A nanobody against the helical face of PatD

The binder covers a mostly helical surface of PatD, the heterocyst frequency control protein of Spirulina subsalsa. Arginines are scattered across this face, among leucines, polar residues and an exposed phenylalanine, and a short loop lies at one end. The structures described here are models, and every effect on binding is a prediction drawn from them, not a measurement.

The target sequence, which may represent one domain of the protein, is: MSSSPYRDGSEQFLKALITLKESIELTDPDFKQVHLHYHQLQTIVQENLSLEKLEAENLAIAPRQQSLLTEIHRTLRLLQTDVLFLQASRQKATFSQRLVLCRQRIDQLQQFCQQFLNSSP

The starting nanobody, 119 residues long, is: QVQLVESGGGLVQAGGSLRLSCTASGRTIRIDAWAWFRQAPGKEREFLATVWDDDSSKYYMDSVKGRFTISRDKGKNTVYLQMDSLKPEDTAVYYCTAASTDEDAKIYWGQGTQVTVSS

Co-folded model of the target and the binder:
Amino acid sequence: MSSSPYRDGSEQFLKALITLKESIELTDPDFKQVHLHYHQLQTIVQENLSLEKLEAENLAIAPRQQSLLTEIHRTLRLLQTDVLFLQASRQKATFSQRLVLCRQRIDQLQQFCQQFLNSSP
Amino acid sequence: QVQLVESGGGLVQAGGSLRLSCTASGRTIRIDAWAWFRQAPGKEREFLATVWDDDSSKYYMDSVKGRFTISRDKGKNTVYLQMDSLKPEDTAVYYCTAASTDEDAKIYWGQGTQVTVSS
Repeated sequence: MSSSPYRDGSEQFLKALITLKESIELTDPDFKQVHLHYHQLQTIVQENLSLEKLEAENLAIAPRQQSLLTEIHRTLRLLQTDVLFLQASRQKATFSQRLVLCRQRIDQLQQFCQQFLNSSP
Repeated sequence: QVQLVESGGGLVQAGGSLRLSCTASGRTIRIDAWAWFRQAPGKEREFLATVWDDDSSKYYMDSVKGRFTISRDKGKNTVYLQMDSLKPEDTAVYYCTAASTDEDAKIYWGQGTQVTVSS
């Protein structure tokens, strides 16, 4: 059992990243669902993985962890633009190349979140 | 309302160059990324390049990498596409786009500008 308040949020975020990744990798992705999965990530971050929220709960957050939270928030915003341009791509080759970019961004978020968990006090 | 207006299209001989520009006007929005697309006659729309506002990083499709350069002027809400070593296959209507996550995440589209590359 985890007693750390940000562990549960981080584990939820990692699970939601897998769900998003699977949704964009379908043969014919349903972008209405893709955007819903993206919004779930935003909600998890805002409710569990923001410096403001953690400081309001009197949690000591190390400087490394503060930097990783910043990278998670930034990279999540970039991912939203990648999904928008992926949805806008019509030709199979350009769609496939943009899908690789989206996958790389999701992998970055997974790495930052795992590093955030591993930097526990 | 947000309007994207492209300029710089036209007729050019193969091997030549053109520079496209696109300016966002109207209601002020935060632009998180710019992109260029094109659509040749009888083909579906093709993504070409993106530049992100945050760190000015750039991404290119293999078909244009090394020949086209995307850039932007943050202060003027303007994106550019420098097109060098043009080929007849580059003939298309070119569209600029801007992605904003300001309110609802959305792409804004220009009306397009014609580029014609003669043999």

Numbering runs sequentially along each chain and follows no antibody scheme. At the outset, the binder's CDR1 and CDR2 aspartates face target Arg74 and Arg77, residues from the CDRs and framework surround target Phe85, and the framework reaches the target loop at Arg90 and Gln91. Each candidate is built on and compared with the reference, the best design so far.

W52Y, in CDR2, is predicted to improve binding. The tryptophan hydrogen-bonds to target Thr81 and rests on target Leu101. The tyrosine instead lies against target Leu78 and Asp82 and hydrogen-bonds to Asp82 and Arg98. Its hydroxyl can both donate and accept, which probably suits a site with an acid and a base close together. This candidate becomes the reference.

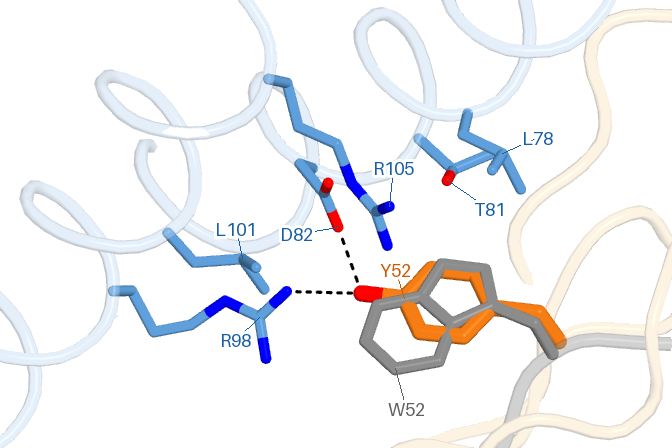
W52Y near target Thr81, Asp82 and Arg98, with the old side chain gray, the new one orange and target residues blue. The close-ups each come from a single predicted structure, whose polar contacts are dashed; the text counts only contacts that most of the models share.

T97M, at the base of CDR3, is strongly disfavored by the calculation. Threonine only grazes target Phe85, whereas methionine presses against it. However, binder Phe37 loses contact with target Phe85 and Ala88, and binder Arg45 loses its hydrogen bond to the Ala88 backbone. The longer side chain seems to crowd out its neighbors.

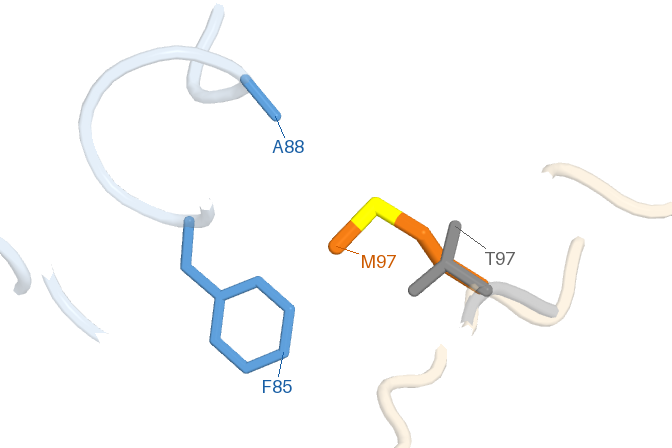
T97M beside target Phe85 and Ala88.

T101Y, in CDR3, is predicted to impair binding. Tyrosine keeps the threonine's contact with target Gln80 and adds packing and a hydrogen bond to target Arg77, while binder Asp32 leaves target Thr81. These contacts do not readily explain the setback.

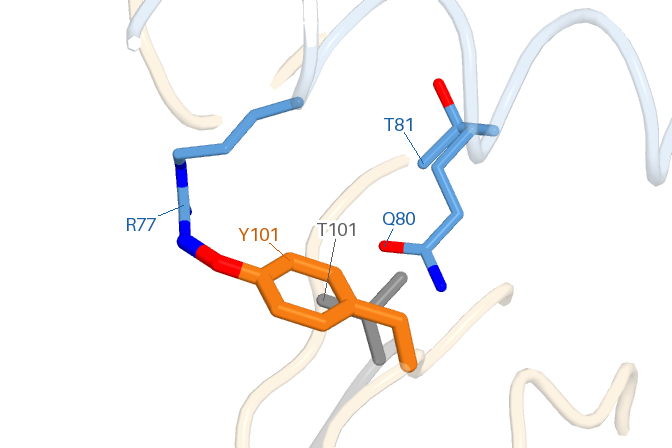
T101Y with target Arg77, Gln80 and Thr81.

The calculation favors T101L. Leucine extends the contact from target Gln80 to Arg77 and Thr81, plausibly because a moderately sized aliphatic group fits against the nonpolar parts of these side chains. Binder Arg45 and Asp62 gain backbone hydrogen bonds to target Arg90 and Gln97, respectively, though binder Asp32 and Ala105 lose some packing. Leucine joins the reference.

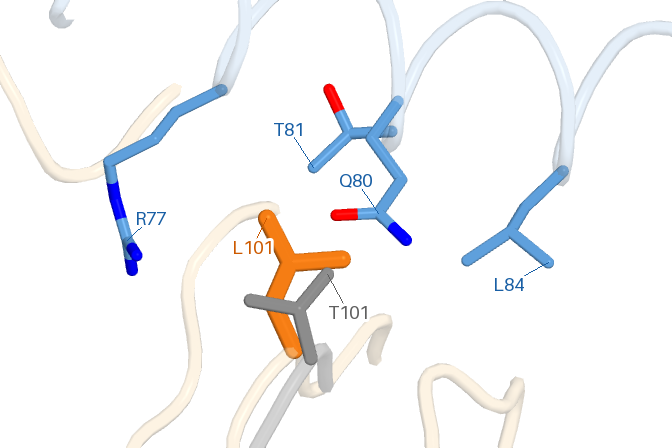
T101L with target Arg77, Gln80, Thr81 and Leu84.

Together, the CDR3 substitutions S100I and I107L are predicted to improve binding. Binder position 100 has no persistent target contact before or after, and leucine at 107 covers target Leu84 and Phe85 just as isoleucine does. Nearby packing shifts, with binder Tyr52 gaining target Thr81 as binder Ala33 and Leu101 lose it. The contacts offer no clear cause, and neither substitution can be credited alone. Both are carried forward.

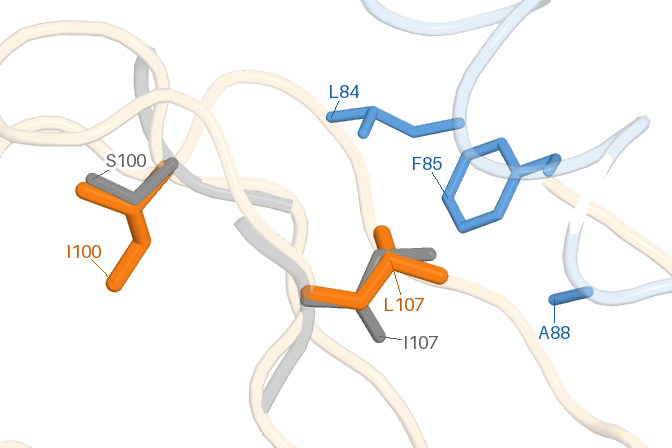
S100I and I107L, with target Leu84, Phe85 and Ala88.

D55Y, in CDR2, leaves predicted binding about the same. A salt bridge to target Arg74 gives way to packing against that arginine, and binder Asp54 picks up target Leu78. The charge pair appears replaceable, but the reference keeps its aspartate.

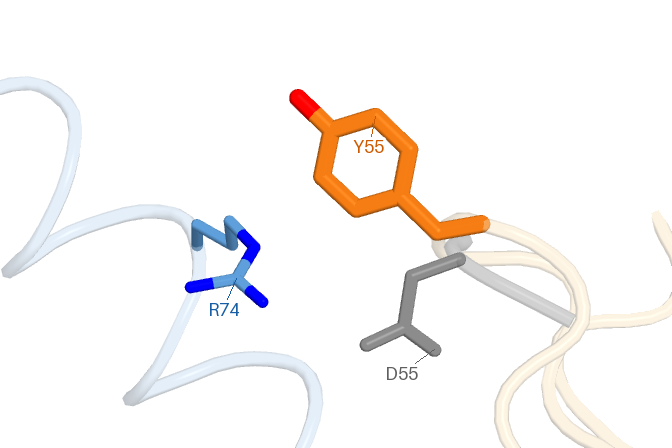
D55Y beside target Arg74.

L107P is predicted to impair binding severely. Leucine sits against target Leu84 and Phe85, which proline hardly reaches, and binder Phe37 also loses Phe85. New contacts around target Thr81 do not compensate. The likely cost is poorer cover of this hydrophobic patch, perhaps compounded by proline's constraint on the CDR3 backbone.

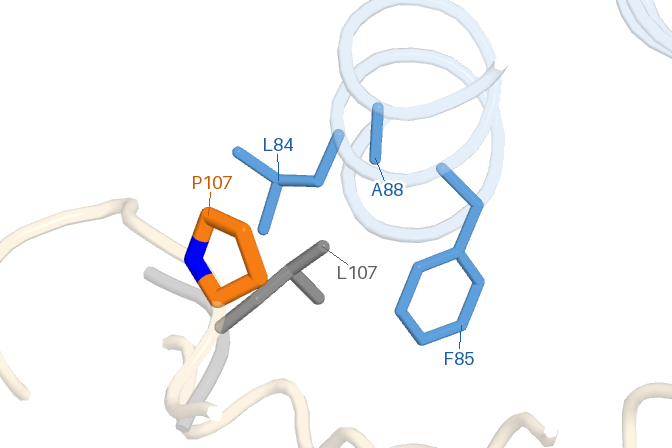
L107P facing target Leu84, Phe85 and Ala88.

L101Y is disfavored by the calculation. Like leucine, tyrosine contacts target Arg77 and Gln80, and it also hydrogen-bonds to target Gln42. Meanwhile, binder Thr50 loses its hold on target Phe85 and Arg98, and binder Tyr59 its bond to the target Gln97 backbone. Accommodating the ring may unsettle CDR2.

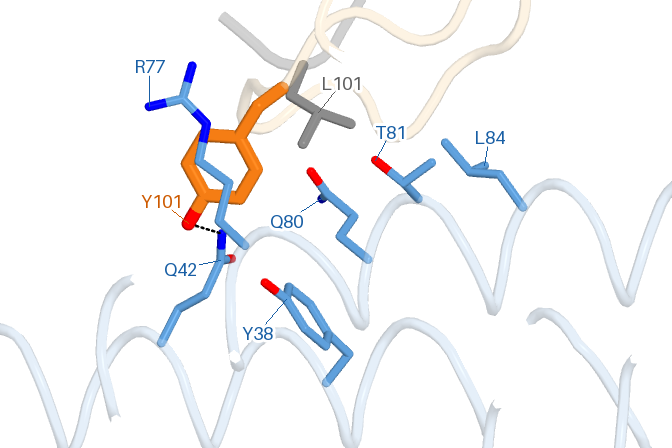
L101Y among target Gln42, Arg77 and Gln80.

With A33W, in CDR1, the calculation predicts greatly impaired binding. Alanine lies directly against target Phe85. The tryptophan meets target Gln87 and Ala88 instead, and the nanobody adopts a different pose, suggesting that the original arrangement has no room for so large a ring.

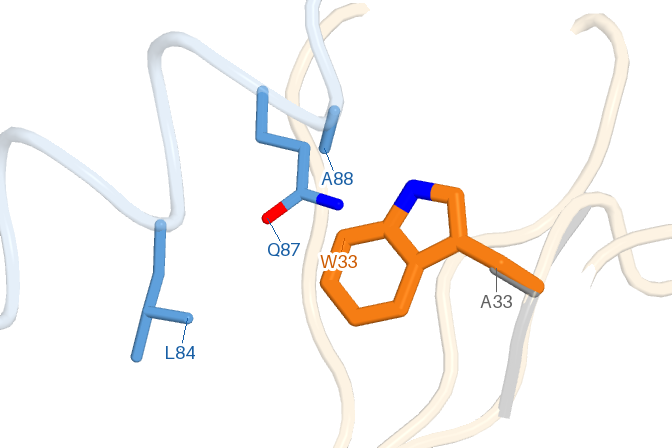
A33W near target Leu84, Gln87 and Ala88, with the old binder laid onto the new pose.

R30Q, also in CDR1, is essentially neutral in the calculation. The binder's arginine touches target Arg77, bringing like charges together, while glutamine makes no lasting contact. Relief of repulsion may offset the lost packing, or both may matter little. Arginine stays in the reference.

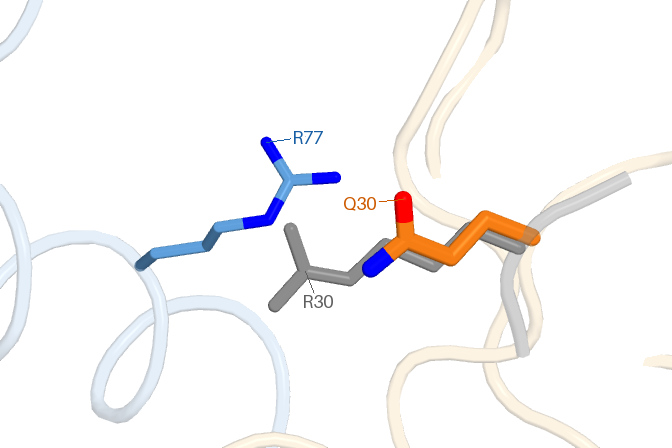
R30Q near target Arg77.

The CDR1 substitution D32Y is predicted to impair binding. Aspartate forms a salt bridge with target Arg77, whereas tyrosine only leans against it. Binder Asp54 switches its own salt bridge from target Arg74 to Arg77, and binder Tyr52 loses target Thr81. The rearrangement suggests that Arg77 is better served by a carboxylate here than by a ring.

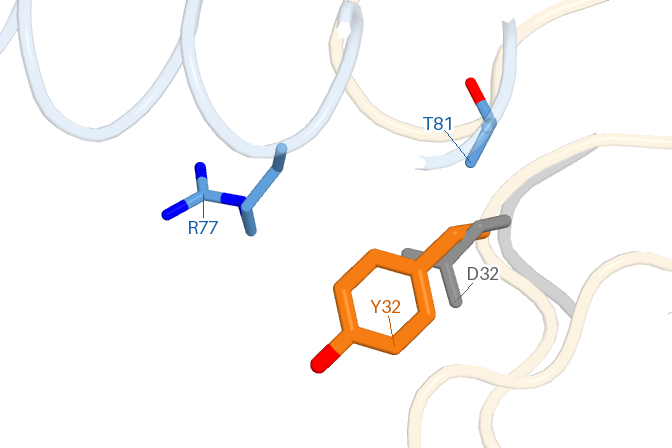
D32Y with target Arg77 and Thr81.

The calculation strongly disfavors Y52I combined with A105L. Isoleucine touches target Leu78 but gives up the tyrosine's packing on Thr81 and Asp82 and its hydrogen bonds to Asp82 and Arg98. Binder Thr50 also loses its bond to target Arg98. In CDR3, leucine at 105 reaches target His35 and Gln80, where alanine makes only glancing contact with Gln80 and Leu84. The lost polar network is a plausible cause, although the pairing prevents a firm assignment.

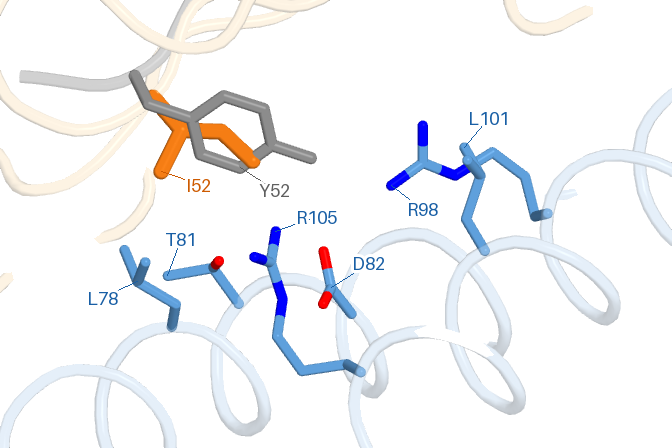
Y52I among target Leu78, Thr81, Asp82 and Arg98.

R30M makes no appreciable difference to predicted binding and is not retained. Like glutamine, methionine removes both the contact and the charge opposition with target Arg77. This binder position appears to contribute little overall.

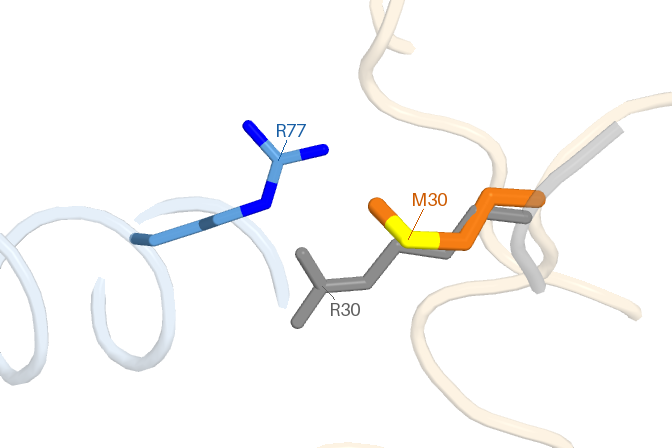
R30M near target Arg77.

Predicted binding is likewise about unchanged by T28N in CDR1. Neither threonine nor asparagine stays in touch with the target, so the reference remains as it is.

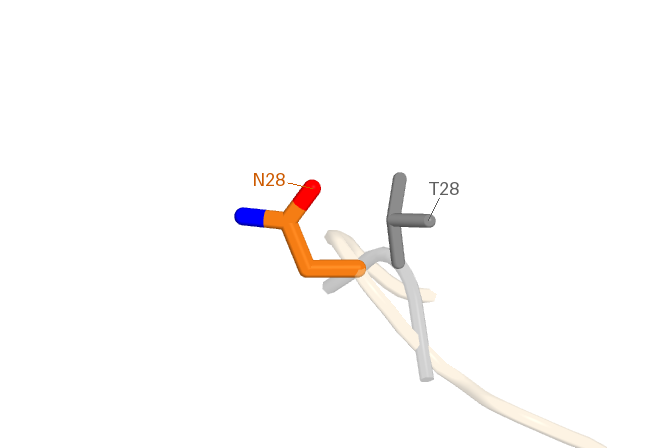
T28N, with no target residue close enough to be drawn.

D54Q, in CDR2, is neither favored nor disfavored by the calculation. Glutamine gives up the salt bridge to target Arg74 but still lies against it, hydrogen-bonds to its backbone and reaches target Leu78. These contacts may make up for the lost charge. The substitution is not kept.

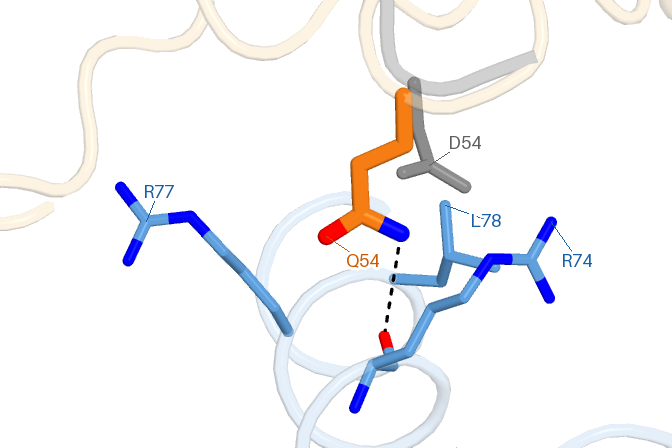
D54Q with target Arg74, Arg77 and Leu78.

T50S, also in CDR2, has little effect on predicted binding. Serine preserves the threonine's contact with target Phe85 and hydrogen bond to target Arg98, so the methyl group seems dispensable. Binder Tyr59 loses its interactions with target Gln97 without evident net cost. The reference retains threonine.

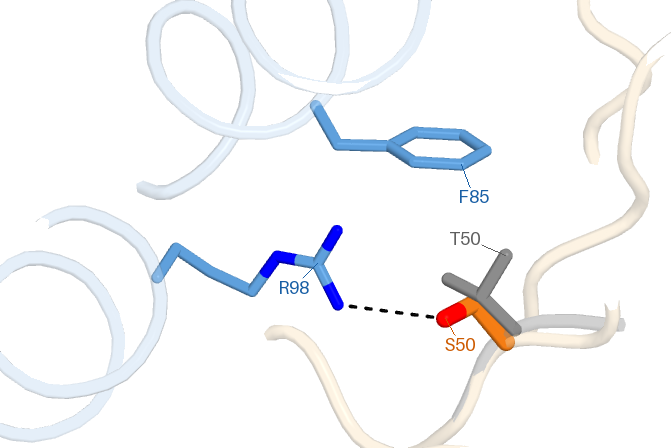
T50S with target Phe85 and Arg98.

The CDR3 pair D102E and A105F is predicted to impair binding. Aspartate at 102 forms a salt bridge with target Arg77, but the longer glutamate finds no stable partner. Phenylalanine at 105 spreads across target His35, Tyr38, Gln80 and Leu84, far beyond the alanine's reach. The broken salt bridge, the added bulk or both could be responsible.

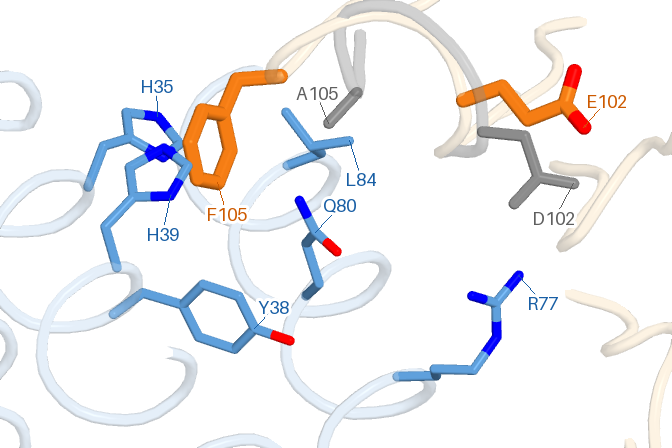
D102E and A105F, with target His35, Tyr38, Arg77, Gln80 and Leu84.

L101F is disfavored by the calculation. The ring retains leucine's contacts with target Arg77 and Gln80 and adds Thr81 and Leu84, but neighboring binder Asp102 loses its salt bridge to Arg77. Since tyrosine also fares poorly here, the trouble is probably aromatic size or shape, more than the hydroxyl.

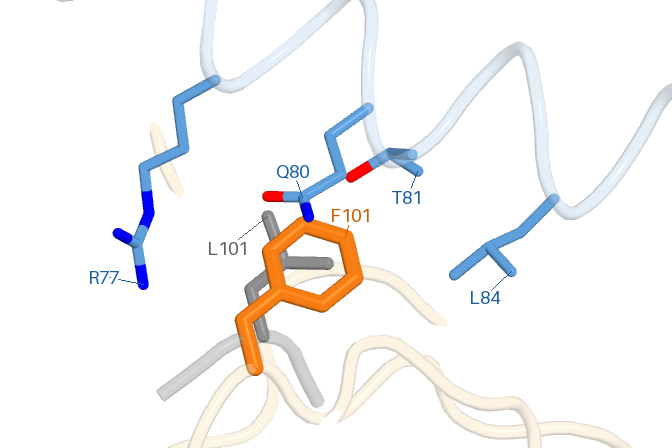
L101F against target Arg77, Gln80, Thr81 and Leu84.

The best design overall carries W52Y, S100I, T101L and I107L. It is predicted to bind far better than the starting nanobody, and its interface is modeled with confidence.

Its sequence is: QVQLVESGGGLVQAGGSLRLSCTASGRTIRIDAWAWFRQAPGKEREFLATVYDDDSSKYYMDSVKGRFTISRDKGKNTVYLQMDSLKPEDTAVYYCTAAILDEDAKLYWGQGTQVTVSS

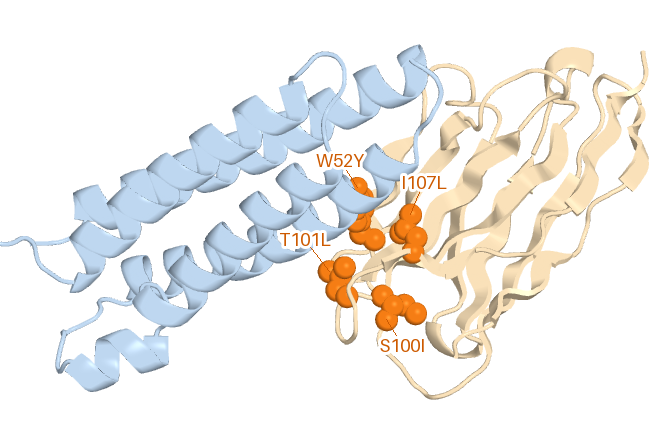
The final complex, with the target pale blue, the binder pale orange and side chains that differ from the start shown as orange spheres.

On this target, the predictions favor a close, uncrowded fit around Leu84, Phe85 and Ala88. In the binder, that means small side chains at 33 and 97, room for Phe37, and a branched hydrophobic residue at 107, where leucine is carried along with Ile100. Tryptophan at 33, methionine at 97 and proline at 107 are the choices to avoid. Target Asp82 and Arg98 are well served by tyrosine at binder position 52, supported by a small hydroxyl-bearing residue at 50.

Around target Arg77 and Gln80, the predictions favor binder Asp32 and Asp102 with leucine at 101, rather than an aromatic ring at 32 or 101. Larger residues at binder position 105 appear only in disfavored pairs, so alanine is the cautious choice. Binder positions 28 and 30 tolerate the substitutions tried, and either Asp54 or Asp55 can individually give up its charge pairing with target Arg74. Throughout, the calculation tends to reward side chains that fit while preserving their neighbors' interactions, and added contact alone is a poor guide.